# Designing a minibinder against a Nocardiopsis DUF3168 protein

The target is a DUF3168 domain-containing protein from Nocardiopsis, possibly just one domain of it.

Target sequence: MVAWLAERLPEVRVCTKLPAAERLREELPVVRVRRAPGGQSTHAGETTVLFELDALDTDPEVVWATTRAATEELVALSTRFYQNVLVDDVRLHSGPGQATHPDPELYRTFQIVRLASRSDG

The binder is a helical miniprotein of 89 residues.

Starting sequence: SAKEDFIKHILAREKRKLKALFKSPSSKKQRKEAKELMKEYKRIVKSAKKAKSDKERIAVLYSLRDFRNKLRKLRSEVREDNERRRRNQ

Predicted structure:
Amino acid sequence: MVAWLAERLPEVRVCTKLPAAERLREELPVVRVRRAPGGQSTHAGETTVLFELDALDTDPEVVWATTRAATEELVALSTRFYQNVLVDDVRLHSGPGQATHPDPELYRTFQIVRLASRSDG
Amino acid sequence: SAKEDFIKHILAREKRKLKALFKSPSSKKQRKEAKELMKEYKRIVKSAKKAKSDKERIAVLYSLRDFRNKLRKLRSEVREDNERRRRNQ
Repeated sequence: MVAWLAERLPEVRVCTKLPAAERLREELPVVRVRRAPGGQSTHAGETTVLFELDALDTDPEVVWATTRAATEELVALSTRFYQNVLVDDVRLHSGPGQATHPDPELYRTFQIVRLASRSDG
Repeated sequence: SAKEDFIKHILAREKRKLKALFKSPSSKKQRKEAKELMKEYKRIVKSAKKAKSDKERIAVLYSLRDFRNKLRKLRSEVREDNERRRRNQ
């Protein structure tokens, strides 16, 4: 997921851990991707995984444009073969919505995306 | 598309930064650099308008990343010079 977003949105810093606070503003806009609990696997080799996405920027219009672009690119993985995996479906599970961040100058959005996939067989 | 919309918002922010740079006191060399960045900005805007495929839009994003790095460096240089001048008053 991180590699796909970084490849498709090179102007966005895509990461699993936020940059240090003193460097964060230099690397905006940022999208942080974290695996969430609640995934499943089946005997047929289908796996469902949930991912939390946070978008951050000082400009509210940019943070929402980043959010929409990230969702669009993840949904575009649906029915594609990526990194030796057939991605069946990517869709929004919840959100996006406004969230808070300790730095009051930063706007944050939060969403959960569901990815269903199978290994090739 | 959302990627096209994202490009538009980033370009608008960079334009504001360029305009602010031209309003700041700067050296003759720094003003020349700012003019070259304005030319580069205009080329990126034209490319964004012509882009029709995802591949073309991704190429625009790579050009925009390179542009933003140069603009950030120049803006930082100008800001540091202005801060030094204020300390010497």

The site on the target is largely acidic. It includes helical E7 and R8, the loop from L9 to V12, the stretch from E26 to P29, D57 and D59, and a helical face running from E61 to E73. The binder meets it with its first and third helices. All structures here are modeled, and every effect on binding is a prediction drawn from them.

## I to K at position 58

Would this mutant bind more weakly than the starting design, or more strongly? Much more weakly, by prediction.

In the binder's third helix, I58 rests against the target's R8 and P10. K58 gives up both and forms a salt bridge with the target's E7, apparently a poor exchange for nonpolar packing.

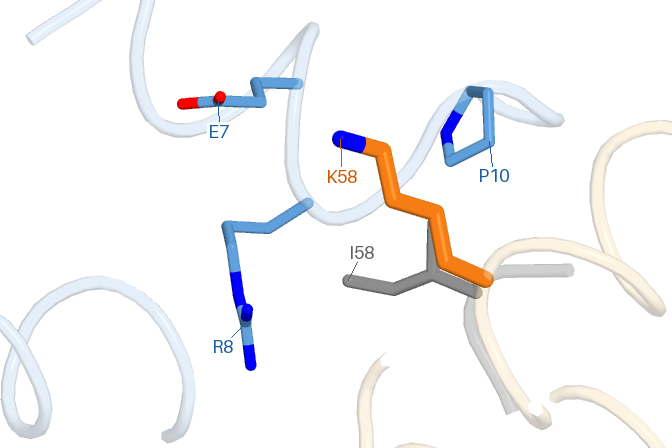
I to K at position 58 near the target's E7, R8 and P10, with the old side chain gray, the new one orange and target residues blue. Here and below, any dashes link polar atoms that lie close in one sampled model; the discussion ignores those that don't recur across predictions.

## D to M at position 54

Is this mutant worth synthesizing if the goal is tighter binding? No, it is predicted to bind far worse.

D54, also in the third helix, lies against the target's R8 and forms a salt bridge with it. Uncharged M54 only grazes R8. Losing the bridge seems to outweigh any relief from removing an acid near the target's E73.

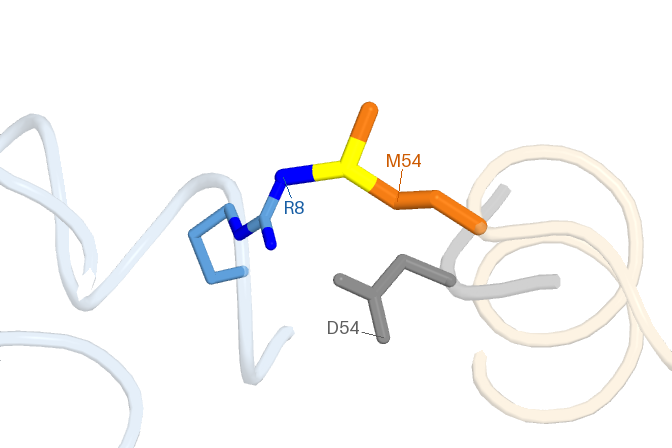
D to M at position 54, with the target's R8.

## R to N at position 72

How does this mutant compare in affinity with the running best, still the starting design? It is predicted to bind more tightly, and it becomes the running best.

The binder's R72, in the third helix, only brushes the target's E26, and N72 holds no steady contact in this model. Elsewhere, binder I10 settles against the target's E11, and binder R68 gains a hydrogen bond to that residue's backbone. The benefit may be indirect, since position 72's own contacts do not explain it.

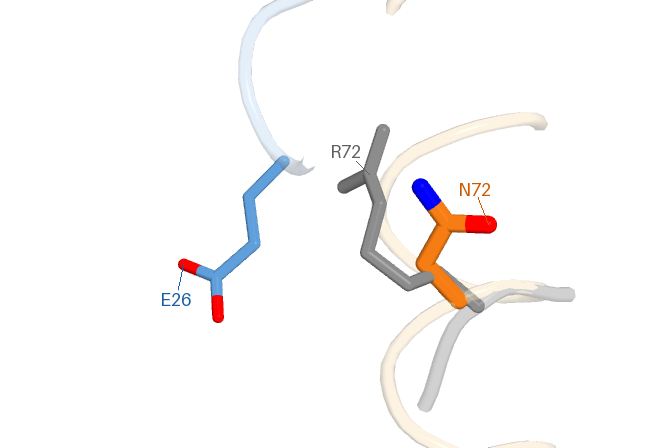
R to N at position 72, with the target's E26.

## P to A at position 25

Does this mutant outperform the running best? No, they are expected to bind alike, and P25 stays.

Position 25 sits in a binder loop, where neither residue keeps hold of the target. Binder I10 picks up a contact with the target's P29, to no evident advantage.

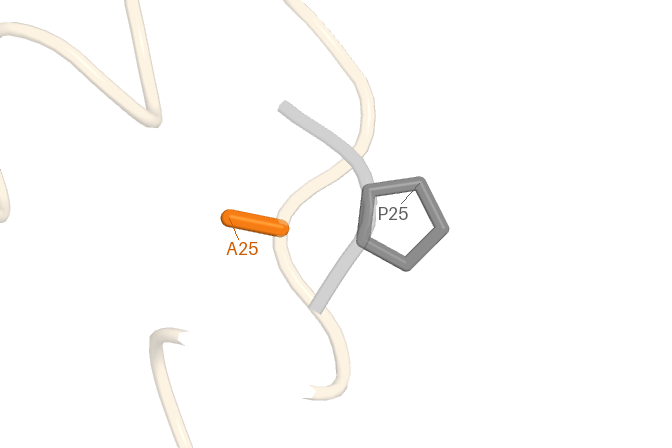
P to A at position 25, with no target residue close enough to be drawn.

## K to E at position 3

In which direction does this substitution push binding? Steeply downward, according to the prediction.

K3, in the binder's first helix, forms a salt bridge with the target's E73 and a backbone hydrogen bond with its E72. E3 loses both and puts a negative charge beside E73. Attraction turning into repulsion is the likely cause.

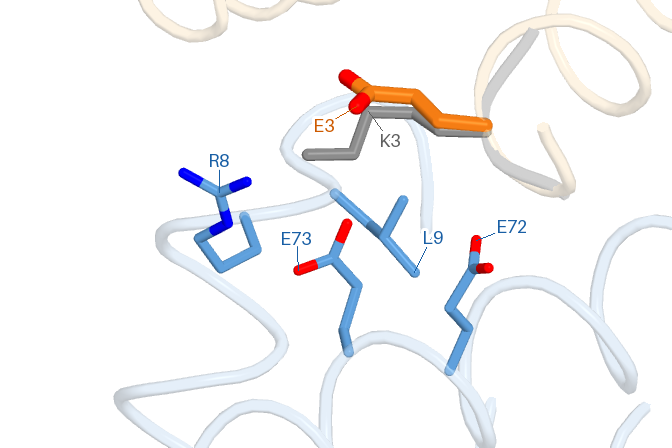
K to E at position 3, with the target's R8, L9, E72 and E73.

## A to L at position 2

Would this mutant bind more weakly than the running best, or more strongly? Probably neither; the predictions are roughly equal, and A2 stays.

At the start of the first helix, A2 nestles against the target's R68, A69 and E72. L2 keeps R68 and E72, including a backbone hydrogen bond to the latter, but loses A69. The extra bulk seems tolerated without adding anything.

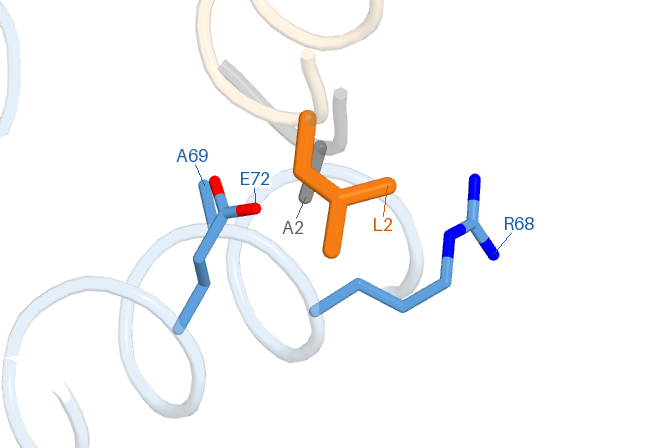
A to L at position 2, with the target's R68, A69 and E72.

## E to R at position 14

Is this mutant worth making for tighter binding? Yes, it is predicted to bind better, and it takes over as the running best.

E14, in the first helix, holds a negative charge close to the target's E11. R14 replaces that repulsion with a salt bridge, which plausibly accounts for the gain. Other contacts shift too: binder H9 reaches the target's V62, while binder R16 loses its bridge to the target's D59.

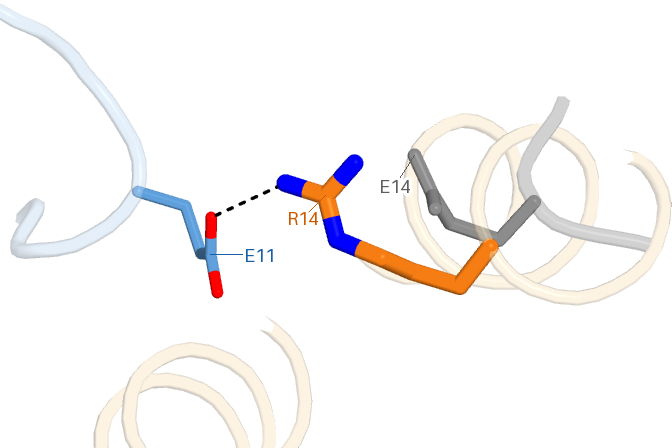
E to R at position 14, with the target's E11.

## R to D at position 14

How does the affinity of this mutant compare with that of the running best? It is predicted to fall short.

The binder's R14 pairs with the target's E11, whereas short, acidic D14 makes no lasting contact. This supports the idea that a positive charge is useful here.

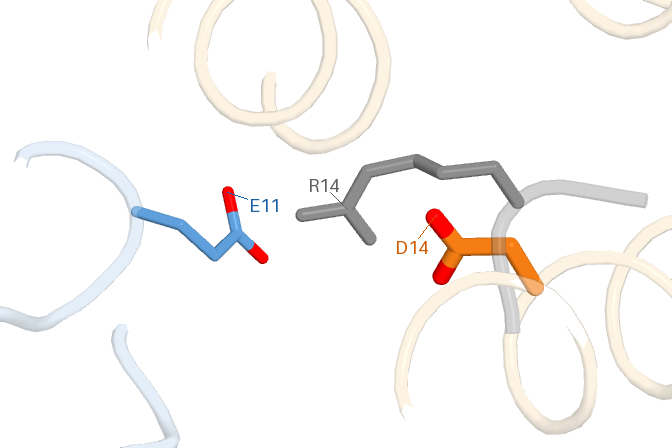
R to D at position 14, with the target's E11.

## L to P at position 61

Does this mutant bind better than the running best? No, it is expected to do much worse.

From the third helix, the binder's L61 covers the target's L9, P10 and E11. P61 reaches only P10. Proline also lacks the amide hydrogen needed for helical hydrogen bonding, so both lost packing and a strained helix may contribute.

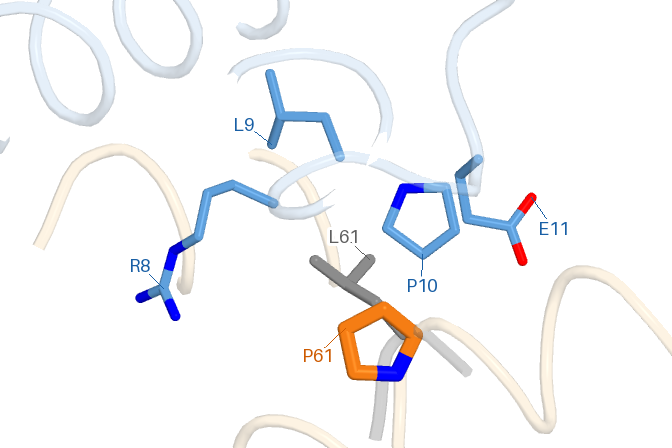
L to P at position 61, with the target's R8, L9, P10 and E11.

## I to K at position 58, alongside R14 and N72

Which way does this substitution move binding in the current running best? Sharply downward, the prediction says.

Here the binder's I58 leans on the target's R8. K58 again bridges to the target's E7, but it loses that packing and brings a positive charge near R8. In both backgrounds, the new salt bridge appears unable to replace the hydrophobic contact.

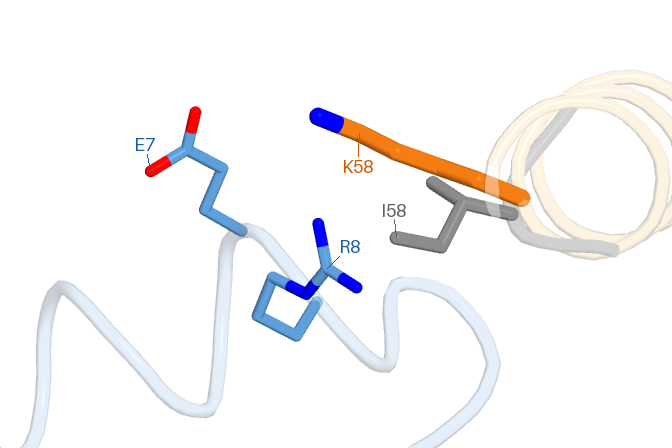
I to K at position 58, with the target's E7 and R8.

## I to L at position 10

Would this mutant bind more weakly than the running best, or more strongly? More weakly, in the model.

Both I10 and L10, in the first helix, lie against the target's E11. The neighboring binder H9 loses touch with the target's V62, which might reflect the different branching, but the contacts offer no clear explanation.

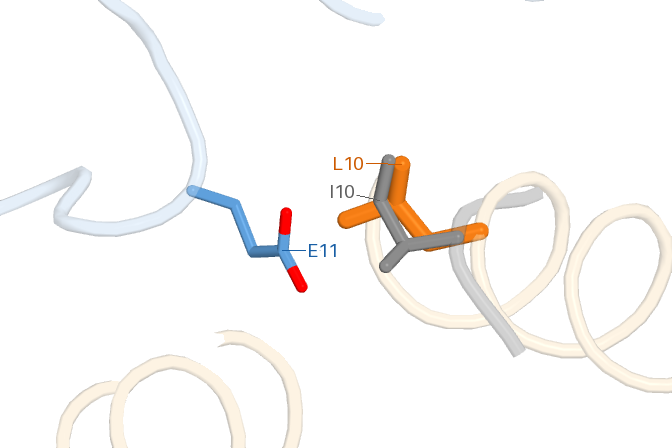
I to L at position 10, with the target's E11.

## K to R at position 3

Would this mutant repay synthesis as a tighter binder? No, its predicted binding is worse.

In the running best, the binder's K3 forms salt bridges with both E72 and E73 of the target. R3 keeps the bridge to E73 and the backbone hydrogen bond to E72, but not the bridge to E72. Charge alone seems insufficient, and lysine's smaller tip may fit better.

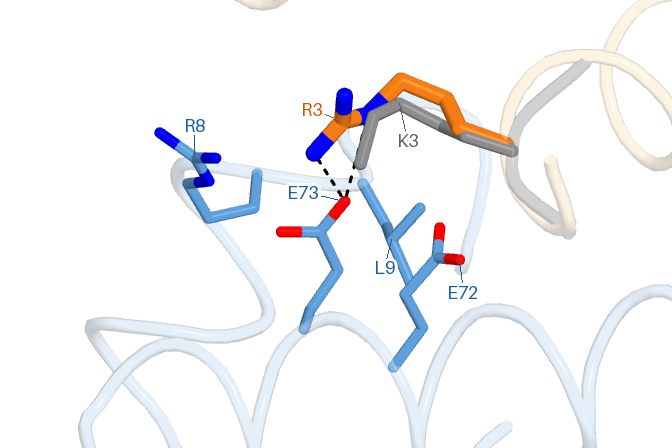
K to R at position 3, with the target's R8, L9, E72 and E73.

## R to K at position 14

Where does this mutant stand against the running best in affinity? The predictions match closely, and R14 stays.

The binder's K14 forms a salt bridge with the target's E11, just as R14 does. With E and D both faring worse, this position appears to need a positive charge, which either side chain can supply.

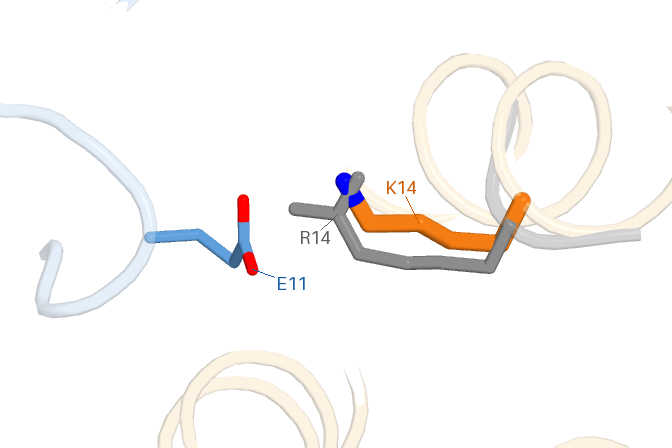
R to K at position 14, with the target's E11.

## R to L at position 13

Does this mutant outperform the running best? No, it is predicted to bind far more weakly.

R13, in the first helix, forms a salt bridge with the target's D57 and lies along its V62. L13 maintains neither contact. A purely nonpolar side chain probably has little to offer beside the target's acidic D57 and D59.

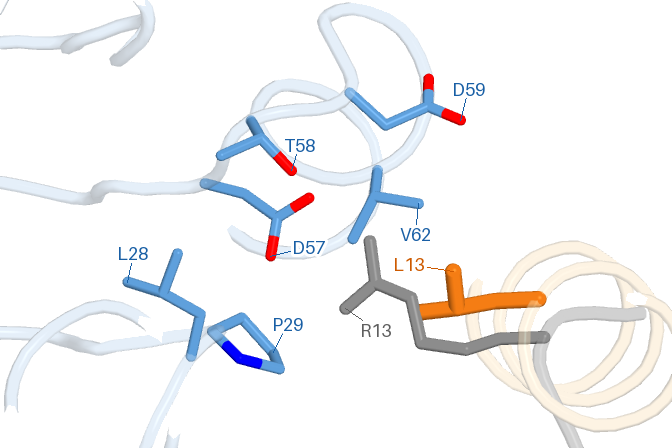
R to L at position 13, with the target's L28, P29, D57, T58, D59 and V62.

## R to N at position 13

In which direction does this substitution push binding? Nowhere much; predicted binding stays put, and R13 is kept.

The binder's N13 gives up the bridge to the target's D57, but hydrogen bonds to its D59 and still touches its V62. Binder R16 also regains its bridge to D59. Set beside leucine, this suggests that position 13 needs a polar partner for the acids, though not necessarily a charged one.

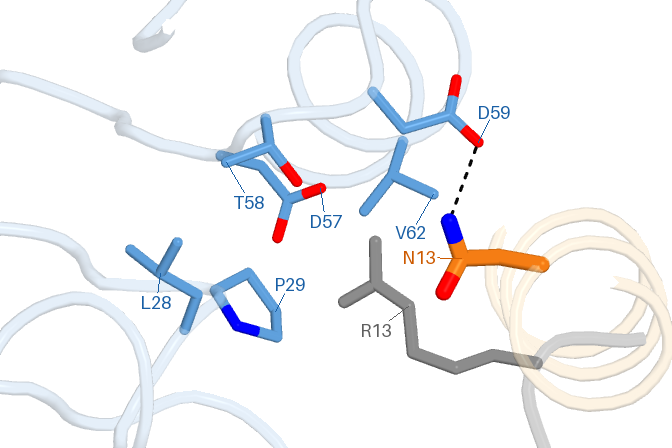
R to N at position 13, with the target's L28, P29, D57, T58, D59 and V62.

## H to R at position 9, Y to H at position 41 and R to K at position 68

Would these substitutions together weaken binding or strengthen it? They are predicted to weaken it.

In the first helix, H9 hydrogen bonds to the target's E61 and rests on its E61, V62 and A65. R9 forms a salt bridge with E61 but leaves the other two. Position 41, in the second helix, has no steady target contact with either residue. In the third helix, the binder's R68 bridges to the target's E11, while K68 only skims E11, E26 and L28. The losses at positions 9 and 68 could both matter, and their effects cannot be separated.

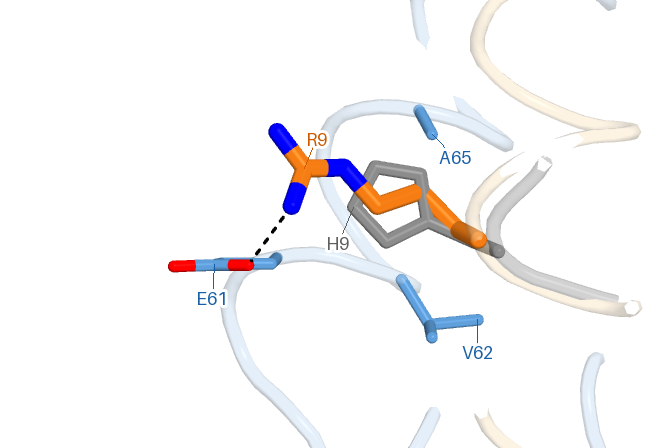
H to R at position 9, with the target's E61, V62 and A65.

## R to Q at position 13, Y to V at position 62 and R to K at position 68

Is this combination worth synthesizing for tighter binding? Yes, it is predicted to bind better, and it becomes the running best.

The binder's Q13 replaces the salt bridge to the target's D57 with a hydrogen bond and stays against the target's V62. In the third helix, binder V62 keeps the contact that Y62 made with the target's P10, but loses the hydrogen bond to the backbone of its E7.

Binder K68 retains the bridge to the target's E11, packs against it, and hydrogen bonds to the backbone of E11, E27 and L28. That network looks favorable, but K68 made no such bonds in the previous mutant, and no single substitution can take the credit.

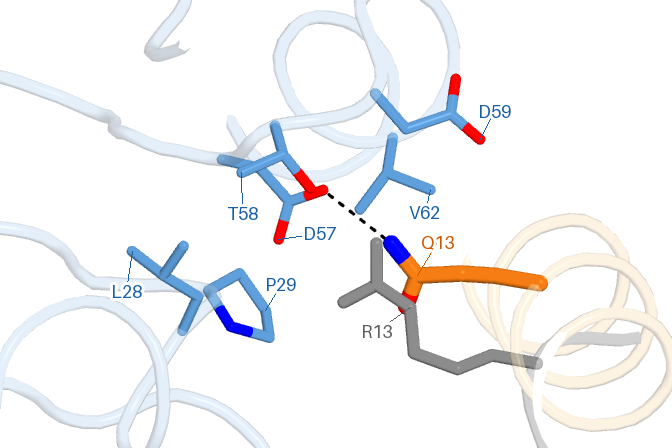
R to Q at position 13, with the target's L28, P29, D57, T58, D59 and V62.

## What this target wants from a binder

The last mutant is the best overall and is predicted to bind far better than the starting design. It carries Q13, R14, V62, K68 and N72, and in its confidently modeled interface N72 hydrogen bonds to the backbone of the target's E26.

Final sequence: SAKEDFIKHILAQRKRKLKALFKSPSSKKQRKEAKELMKEYKRIVKSAKKAKSDKERIAVLVSLRDFKNKLNKLRSEVREDNERRRRNQ

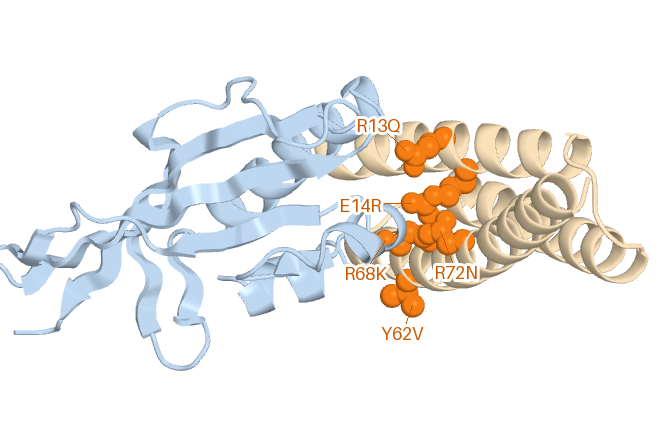
The whole final complex, with the target pale blue, the binder pale orange and side chains that differ from the start as orange spheres.

The predictions favor a hydrophobic center, with binder I10, I58 and L61 against the target's stretch from R8 to E11. Binder F6, never varied, spans the target's E11, V12, P29, A65, T66 and A69.

Around that center, they favor matched charges on the binder: lysine at position 3 for the target's E73, aspartate at 54 for its R8, and arginine or lysine at 14 for its E11. Position 13 suits a polar side chain that can reach the target's D57 or D59. Asparagine is preferred to arginine at 72, while Q13, V62 and K68 are supported as a set.

The predictions argue against acids at binder positions 3 and 14, nonpolar replacements at 13 and 54, lysine at 58 and proline at 61. Even conservative substitutions, K to R at position 3 and I to L at position 10, are predicted to weaken binding.